Interviewer: The target is 1-alkyl-2-acetylglycerophosphocholine esterase from a bacterium, with the sequence MVDQWSGDIAFLLDQFQSLETEAGSSFEGKLDLERVGVYGHSTGGGAAIQFCGTDPRCKAVLGMDPFMRPVSAEVITNGVSQPAFFMFSQNWADDTDSKSNQFFNQFYPNASNGLGVISIDGTAHFDFSDLPLLSPIAPQLGLKGPLNGKRVTEITNAYLVDFFELTLQKTPTSLFDGDFTQFEEVHKMK
The binder is a 65-residue minibinder that starts as MIARARIETRDGDEVEAEIDEDTEFLEVPIDAERRIRVYRVGPDRLSRLRRLKPGEAAIEIYPKR

Here is the predicted structure of the unmutated complex.
């Protein structure tokens, strides 16, 4: 019920597993299904957490303002064992009374290999999406906070790319030093 | 063109996925509002911009070594 959209991730991954092994498939022998990560924004972030909390084919998970209300009570309680990392917009981080954030705060202590939780000053919820990139008037449309959109992209892309390179490719990076000091706009939440 | 495959969605629709030398990710529709992006299915390239649509999820699948 609350996990329907995480089932779509599972179903799609099933398709790629079949394509990887199917004789004559264009993907035959090309995919490393031991190196699969999942990430998402908002409801997609909740879906990523739900999938990775129920399907061991997920090897790393990242959420950007994950919307936690649809995440099952089982996953909130049991957490995830995979490497995990989460980014919050300043506006979402400041909303301490939201039910979604209360569920996240219950969940994260159960993410046994969590690499941290950060917030990014001057950002709003849709700063993690492509919407602010479509118009120079995005702040006036309520689509982003005051932080320059190219700077938001620089910060979020750095953490996103380096997280999966670290956890799935074992590529060294200083971004996950525990204090998150590479970018002045970034603050450790957990 | 490097690869082409048919992918069936949970709604029973079929989507043709194509990867060429310039393709960074595949987009697979799930319903009218949601898509899933799949990165690194094709050539071993990193995308410089990994911004999702609002509420989107994505899968990172590394190529075989």
């Amino acid at each position: 019920m609350v996990d329907q959209w995480s089932g779509d991730i599972a179903f799609l991954l099933d398709q790629f597993q079949s394509l990887e092994t199917e004789a004559g498939s264009s993907f035959e022998g090309k995919l490393d299904l031991e190196r699969v990560g999942v990430y998402g924004h908002s409801t997609g972030g909740g879906a990523a957490i739900q999938f990775c909390g129920t399907d061991p084919r997920c090897k790393a998970v990242l959420g950007m303002d994950p919307f936690m209300r649809p995440v099952s009570a089982e996953v909130i309680t049991n957490g995830v064992s995979q490497p995990a990392f989460f980014m919050f917009s300043q506006n979402w981080a400041d909303d301490t009374d939201s039910k979604s954030n209360q569920f996240f705060n219950q969940f994260y202590p159960n993410a046994s290999n969590g690499l941290g939780v950060i917030s990014i000053d001057g950002t709003a919820h849709f700063d993690f999406s492509d919407l602010p990139l479509l118009s120079p008037i995005a702040p006036q449309l309520g689509l982003k906070g005051p932080l320059n959109g190219k700077r938001v992209t620089e910060i979020t892309n750095a953490y996103l790319v380096d997280f999966f390179e670290l956890t799935l490719q074992k590529t060294p990076t200083s971004l996950f030093d525990g204090d998150f000091t590479q970018f002045e706009e970034v603050h450790k939440m957990k | 063109m490097i690869a082409r495959a048919r992918i069936e969605t949970r709604d029973g629709d079929e989507v043709e996925a194509e990867i060429d030398e310039d393709t960074e990710f595949l987009e697979v529709p799930i319903d009218a509002e949601r898509r899933i992006r799949v990165y690194r299915v094709g050539p071993d390239r990193l995308s410089r911009l990994r911004r999702l649509k609002p509420g989107e999820a994505a899968i990172e699948i590394y190529p075989k070594r």
Where on the target does it sit?

Designer: Along the target's strand V36 to H41, with helices on either side and the loop from S26 to R35 nearby. The binder's last strand, A57 to I61, pairs with that target strand through backbone hydrogen bonds to G37 and Y39. Around this core, binder R10 and R34 form salt bridges with target D8, and binder Y62 and K64 reach target E165 and E20. The structures are computed, and every effect on binding given here is likewise a calculated estimate of the interface, not a laboratory result. Each candidate is compared with the incumbent, the best design so far, and replaces it only if it is predicted to be better.

Interviewer: The first candidate is E60I/I61V, two neighbors in the last strand. How does it fare?

Designer: The modelled interface stays level, so the start remains the incumbent. E60 pairs with target G37 through its backbone and touches F164; I60 keeps both and adds Y39. V61, being smaller, loses F16 but holds L31 and V36. Elsewhere, binder L52 and K53 lose their bonds to target D130, while R37 gains a salt bridge with it. Gains and losses may simply offset each other.

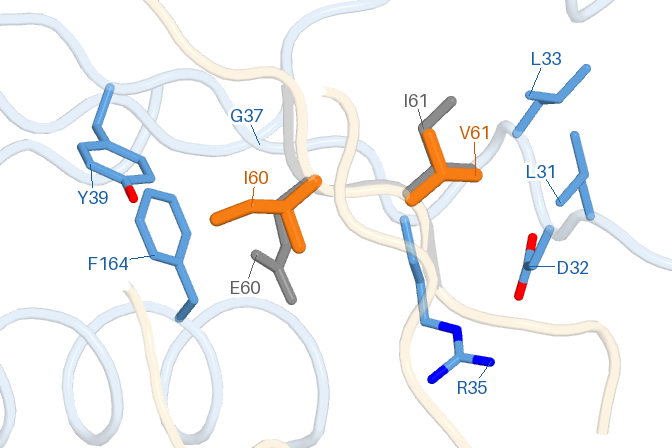
Close-up of E60I/I61V, with the old side chains gray, the new ones orange, and target residues including G37, Y39 and F164 blue. Each close-up shows one of several predicted models, with close polar atoms joined by dashes; the text goes by what most predictions agree on, which may be fewer bonds.

Interviewer: Next, G55A, in the loop before that strand.

Designer: Here the modelled interface deteriorates, and the incumbent stays. G55 lies against target H41, T43 and G44, bonded to all three through its backbone. A55 keeps H41 and G44 but loses T43. Glycine has no side chain, so even one added methyl may crowd this spot.

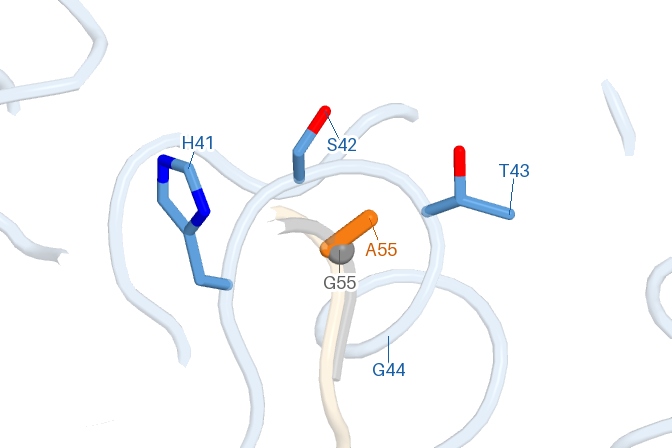
Close-up of G55A beside target residues H41, S42, T43 and G44.

Interviewer: And A57F, at the start of the strand?

Designer: It makes the modelled interface deteriorate, so it is dropped. A57 rests on target G44. With phenylalanine, the modelling finds no placement reliable enough to read contacts from. The large ring is probably too bulky for a place that alanine fills.

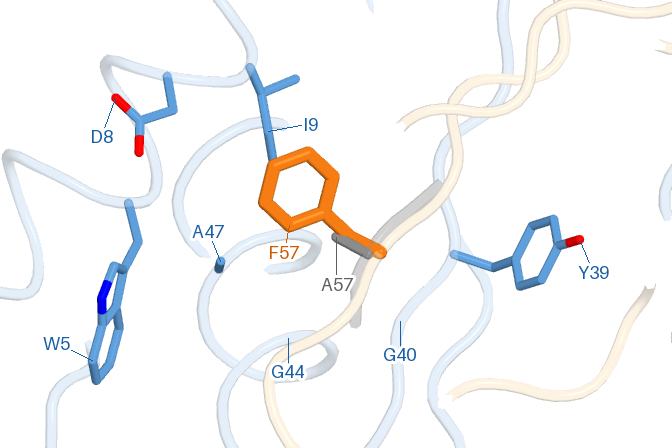
Close-up of A57F, with target residues including W5, I9, Y39 and G44.

Interviewer: The next candidate is R10T/K53P, two loop positions.

Designer: The modelled interface deteriorates again, and the incumbent is kept. R10 forms a salt bridge with target D8, bonds to the backbone of Q4 and lies against G7 and F11; T10 holds none of these. K53 gives up its salt bridge with target D130, though P53 gains a backbone bond to H41. Both substitutions remove a positive charge that faces an acid, a likely cost, but the pair cannot show which matters more.

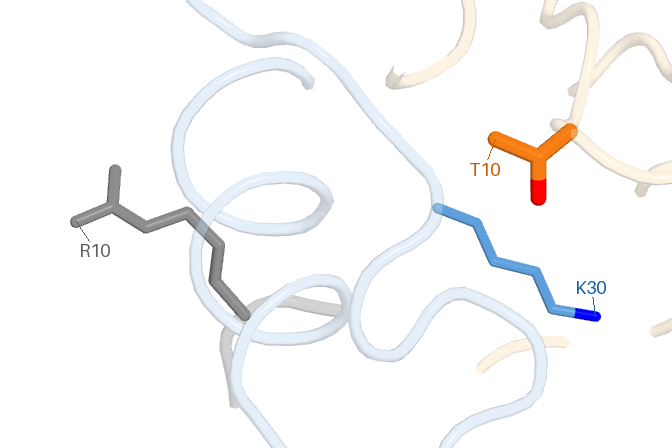
Close-up of R10T, with the old binder laid onto the new pose and target residue K30 drawn.

Interviewer: What about V41L, in the fourth strand?

Designer: No real change in the modelled interface, and no change of incumbent. V41 touches target F16, and L41 has no steady contact. One greasy side chain replaces another, and the lost contact seems to count for little.

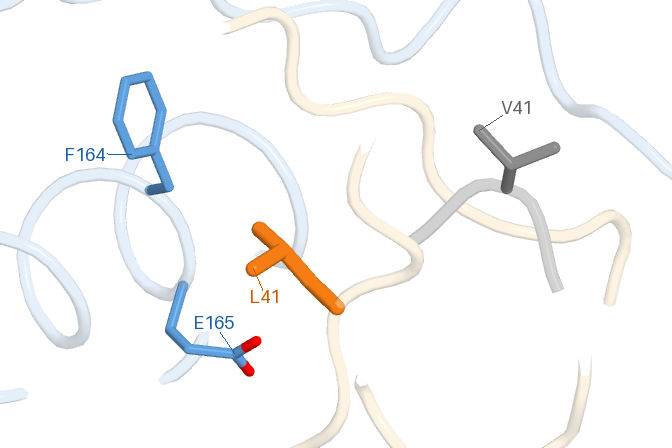
Close-up of V41L, with the old binder laid onto the new pose and target residues F164 and E165 drawn.

Interviewer: R50E reverses a charge in a loop. What is the result?

Designer: The modelled interface neither gains nor loses, so the incumbent stands. R50 bonds to target N157 through its backbone and rests on L160, while E50 does neither steadily. The arginine's charge has no acidic partner on the target, which may be why reversing it is tolerated.

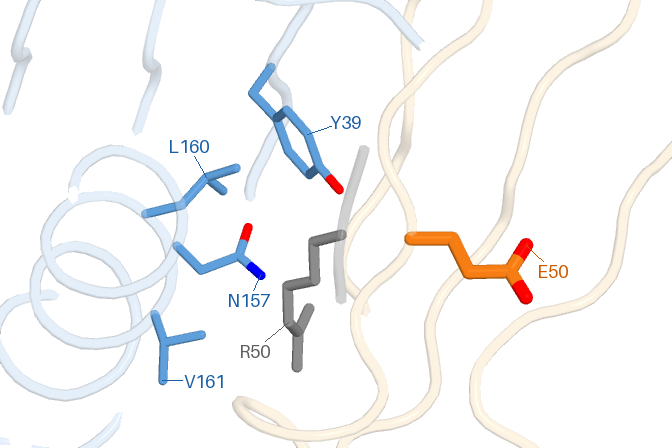
Close-up of R50E near target residues Y39, N157, L160 and V161.

Interviewer: Then I2K/I7V, both in the first strand.

Designer: About even with the incumbent, which is retained. I2 only grazes target K30, and K2 makes no steady contact. I7 lies against target Q15 and F16; the shorter V7 keeps Q15 alone. Binder A5 also loses L19, while I61 gains L33. The modelled interface seems to absorb these small shifts.

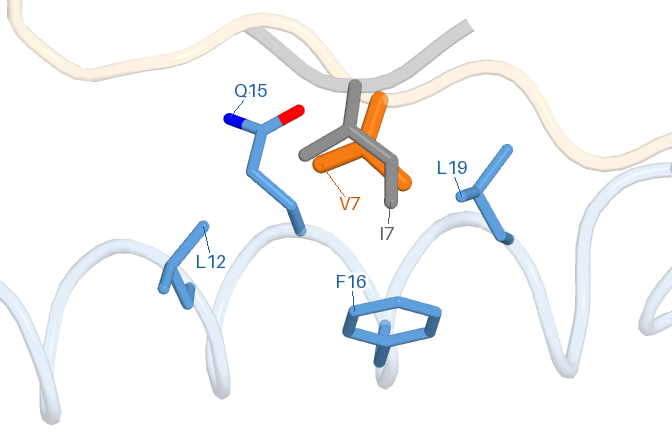
Close-up of I7V, with target residues L12, Q15, F16 and L19.

Interviewer: V38S/Y62F changes the fourth strand and the tail.

Designer: The modelled interface is essentially unchanged, and the incumbent carries on. S38 loses V38's contact with target F16. Without its hydroxyl, F62 loses the side-chain bonds to E165 and to the backbone of F164, yet it still covers R35, F164, E165, L168 and Q169. That preserved aromatic packing may be what keeps the candidate level.

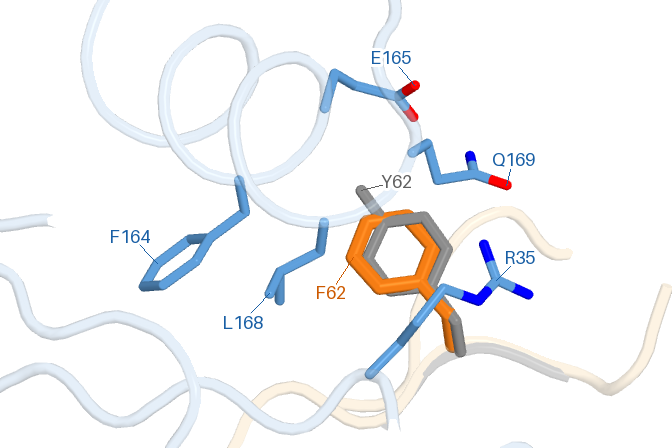
Close-up of Y62F among target residues R35, F164, E165, L168 and Q169.

Interviewer: And R34Y/E60N?

Designer: This one also leaves the modelled interface where it was, so neither substitution is carried forward. R34 forms a salt bridge with target D8 and rests on W5; Y34 loses the first and keeps the second. N60 still pairs with G37, exchanging F164 for Y39. Tyrosine's ring may partly make up for the missing charge by staying on W5.

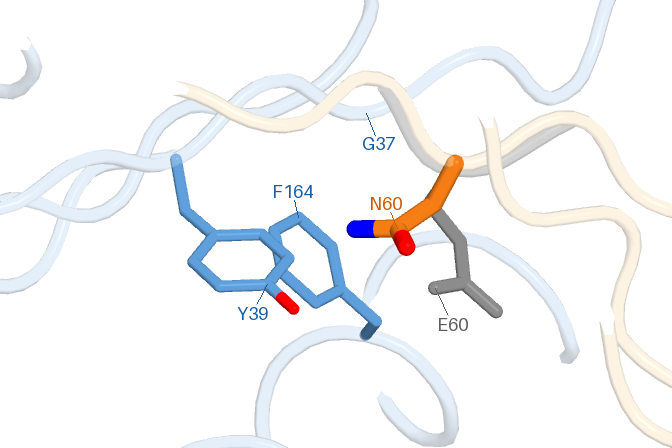
Close-up of E60N, with target residues G37, Y39 and F164.

Interviewer: S47P, in the loop after the fourth strand?

Designer: Level once more, with the incumbent unchanged. Neither S47 nor P47 touches the target steadily. Nearby, binder L46 gains target V161 and L49 gains L160, but these contacts bring no predicted benefit.

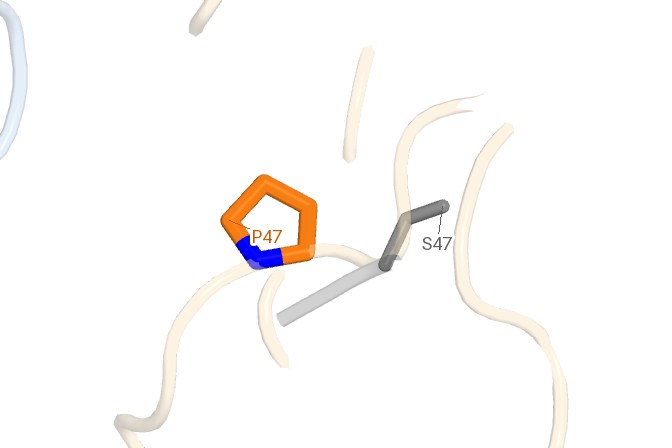
Close-up of S47P, where no target residue is near enough to be drawn.

Interviewer: A17V, in the second strand?

Designer: The modelled interface improves, and A17V becomes part of the new incumbent. Neither A17 nor V17 has a steady target contact, and the only gain is binder R34 touching target Q4. The contacts do not really explain the result.

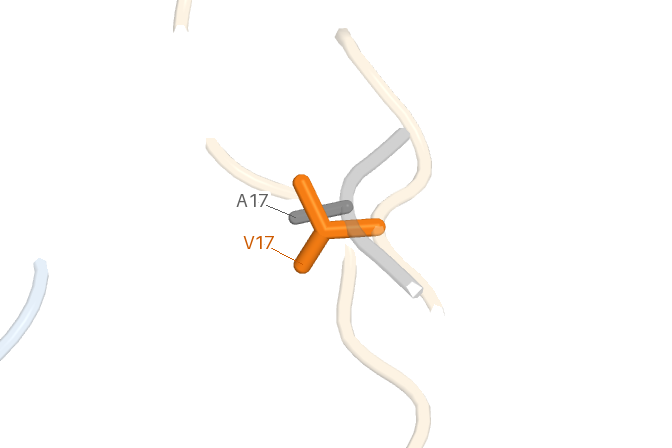
Close-up of A17V, where no target residue is near enough to be drawn.

Interviewer: With V17 in place, what does S47R do?

Designer: It causes the modelled interface to deteriorate, so the V17 design stays the incumbent. R47 makes no steady contact, just like S47. Its neighbor R48 loses target V161 and a salt bridge with D162, while R51 gains bonds to S129 and V17 touches F27. The lost salt bridge may outweigh those gains.

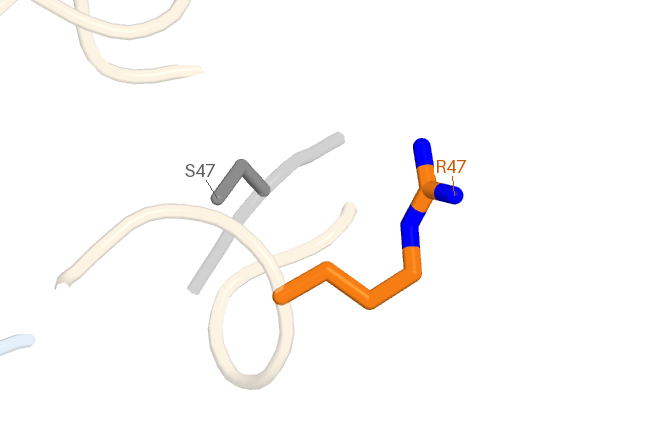
Close-up of S47R, where no target residue is near enough to be drawn.

Interviewer: T9S/I36V trims two side chains.

Designer: The modelled interface deteriorates, and the incumbent remains. Position 9 only brushes target F11, before and after. I36 covers W5, D8, I9 and L12, whereas V36 reaches L12 alone. Less greasy surface at 36 is a plausible cause, though R48 also loses its contacts with V161 and D162, and the two substitutions are not separated.

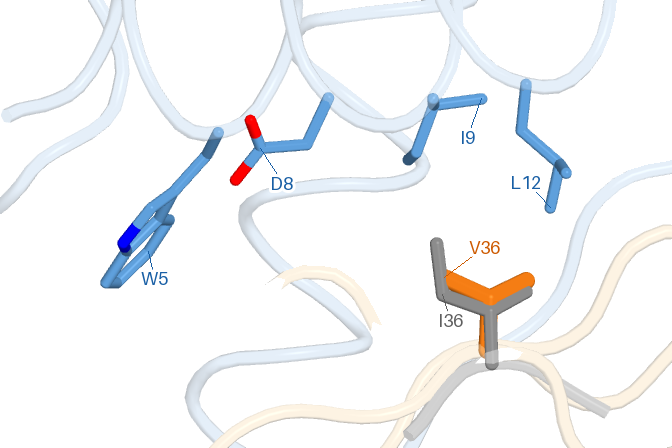
Close-up of I36V, with target residues W5, D8, I9 and L12.

Interviewer: R34L, on its own?

Designer: The modelled interface deteriorates sharply, and the candidate is rejected. R34 touches target Q4 and forms a salt bridge with D8. No trustworthy placement emerges with leucine, so its contacts can't be read. Leucine cannot pair with the acid, but R34Y lost the same bridge without a predicted penalty, so charge alone may not be the whole story.

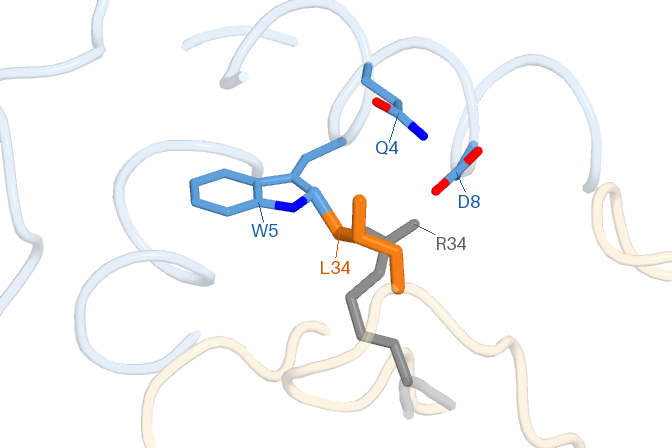
Close-up of R34L, with target residues Q4, W5 and D8.

Interviewer: And R51Q/E60W?

Designer: A large gain: the modelled interface improves greatly, and both substitutions join the incumbent. E60 pairs with G37 and touches Y39 and F164. W60 keeps the pairing and spreads over G37, Y39, L160, V161 and F164. R51 rests on L133, while Q51 bonds to the backbone of D127 and touches S129 and D130. Tryptophan's broad aromatic surface suits this greasy patch, but the two effects are not isolated.

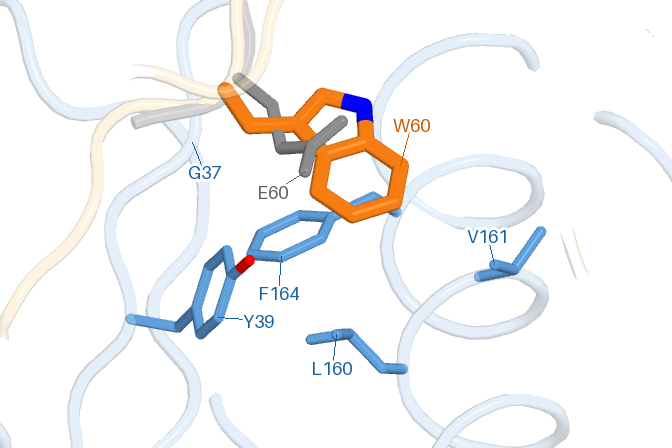
Close-up of E60W, with target residues G37, Y39, L160, V161 and F164.

Interviewer: I19P, in the second strand?

Designer: The modelled interface deteriorates greatly, so the incumbent is untouched. I19 lies on target F27, and P19 has no steady contact; V17 also loses F16, and I2 loses K30. Proline has no backbone N-H to offer, which probably disturbs the strand.

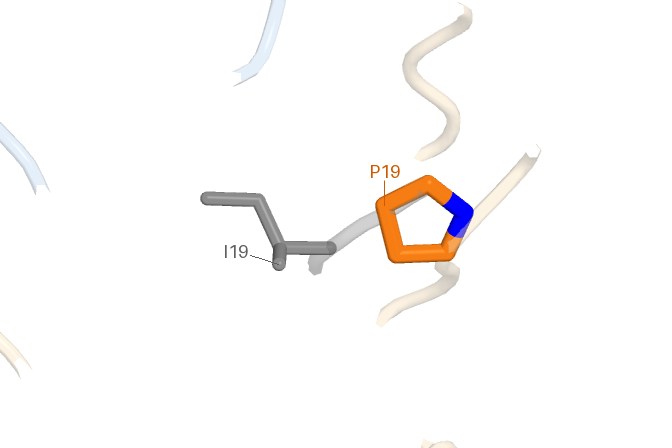
Close-up of I19P, with the old binder laid onto the new pose and no target residue near enough to be drawn.

Interviewer: Which design stands as the overall best?

Designer: The one carrying A17V, R51Q and E60W, predicted to be far better than the start, with a confident modelled interface. Its sequence is MIARARIETRDGDEVEVEIDEDTEFLEVPIDAERRIRVYRVGPDRLSRLRQLKPGEAAIWIYPKR

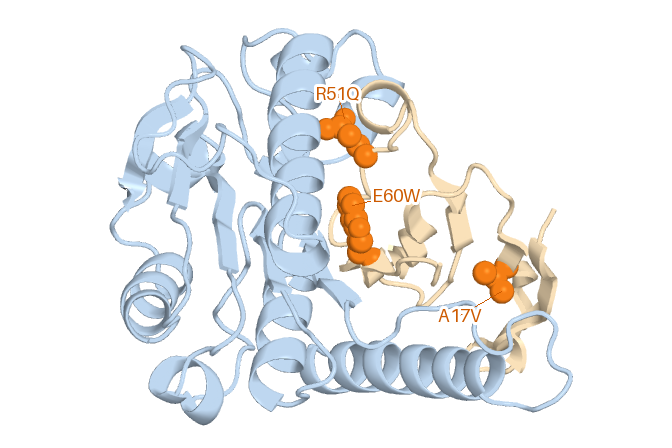
The whole final complex, with the target pale blue, the binder pale orange, and the side chains that differ from the start shown as orange spheres.

Interviewer: So what does this target want from a binder?

Designer: The predictions favor a strand that pairs with target G37 to H41 and stays slim where it begins. Positions 55 and 57 want glycine and alanine; a larger side chain at either is predicted to hurt. Position 60 accepts isoleucine or asparagine without gain in mixed candidates, and its best result comes with tryptophan over Y39, L160, V161 and F164, though R51Q shares that credit.

Near target D8, the predictions favor arginine at 10 and 34. Leucine at 34 is strongly disfavored, tyrosine looks tolerable, and the case for R10 is clouded by K53P. Isoleucine at 36 seems better than valine for covering W5, I9 and L12, with T9S as a caveat.

In the second strand, valine suits position 17, for reasons the contacts leave open, and proline at 19 is to be avoided. Arginine at 47 is also unfavorable, while proline there is neutral. Positions 41 and 50 look forgiving: leucine and glutamate, each tested alone, change little. At 62, an aromatic ring over F164 and L168 appears to matter more than the hydroxyl, though that rests on a paired candidate.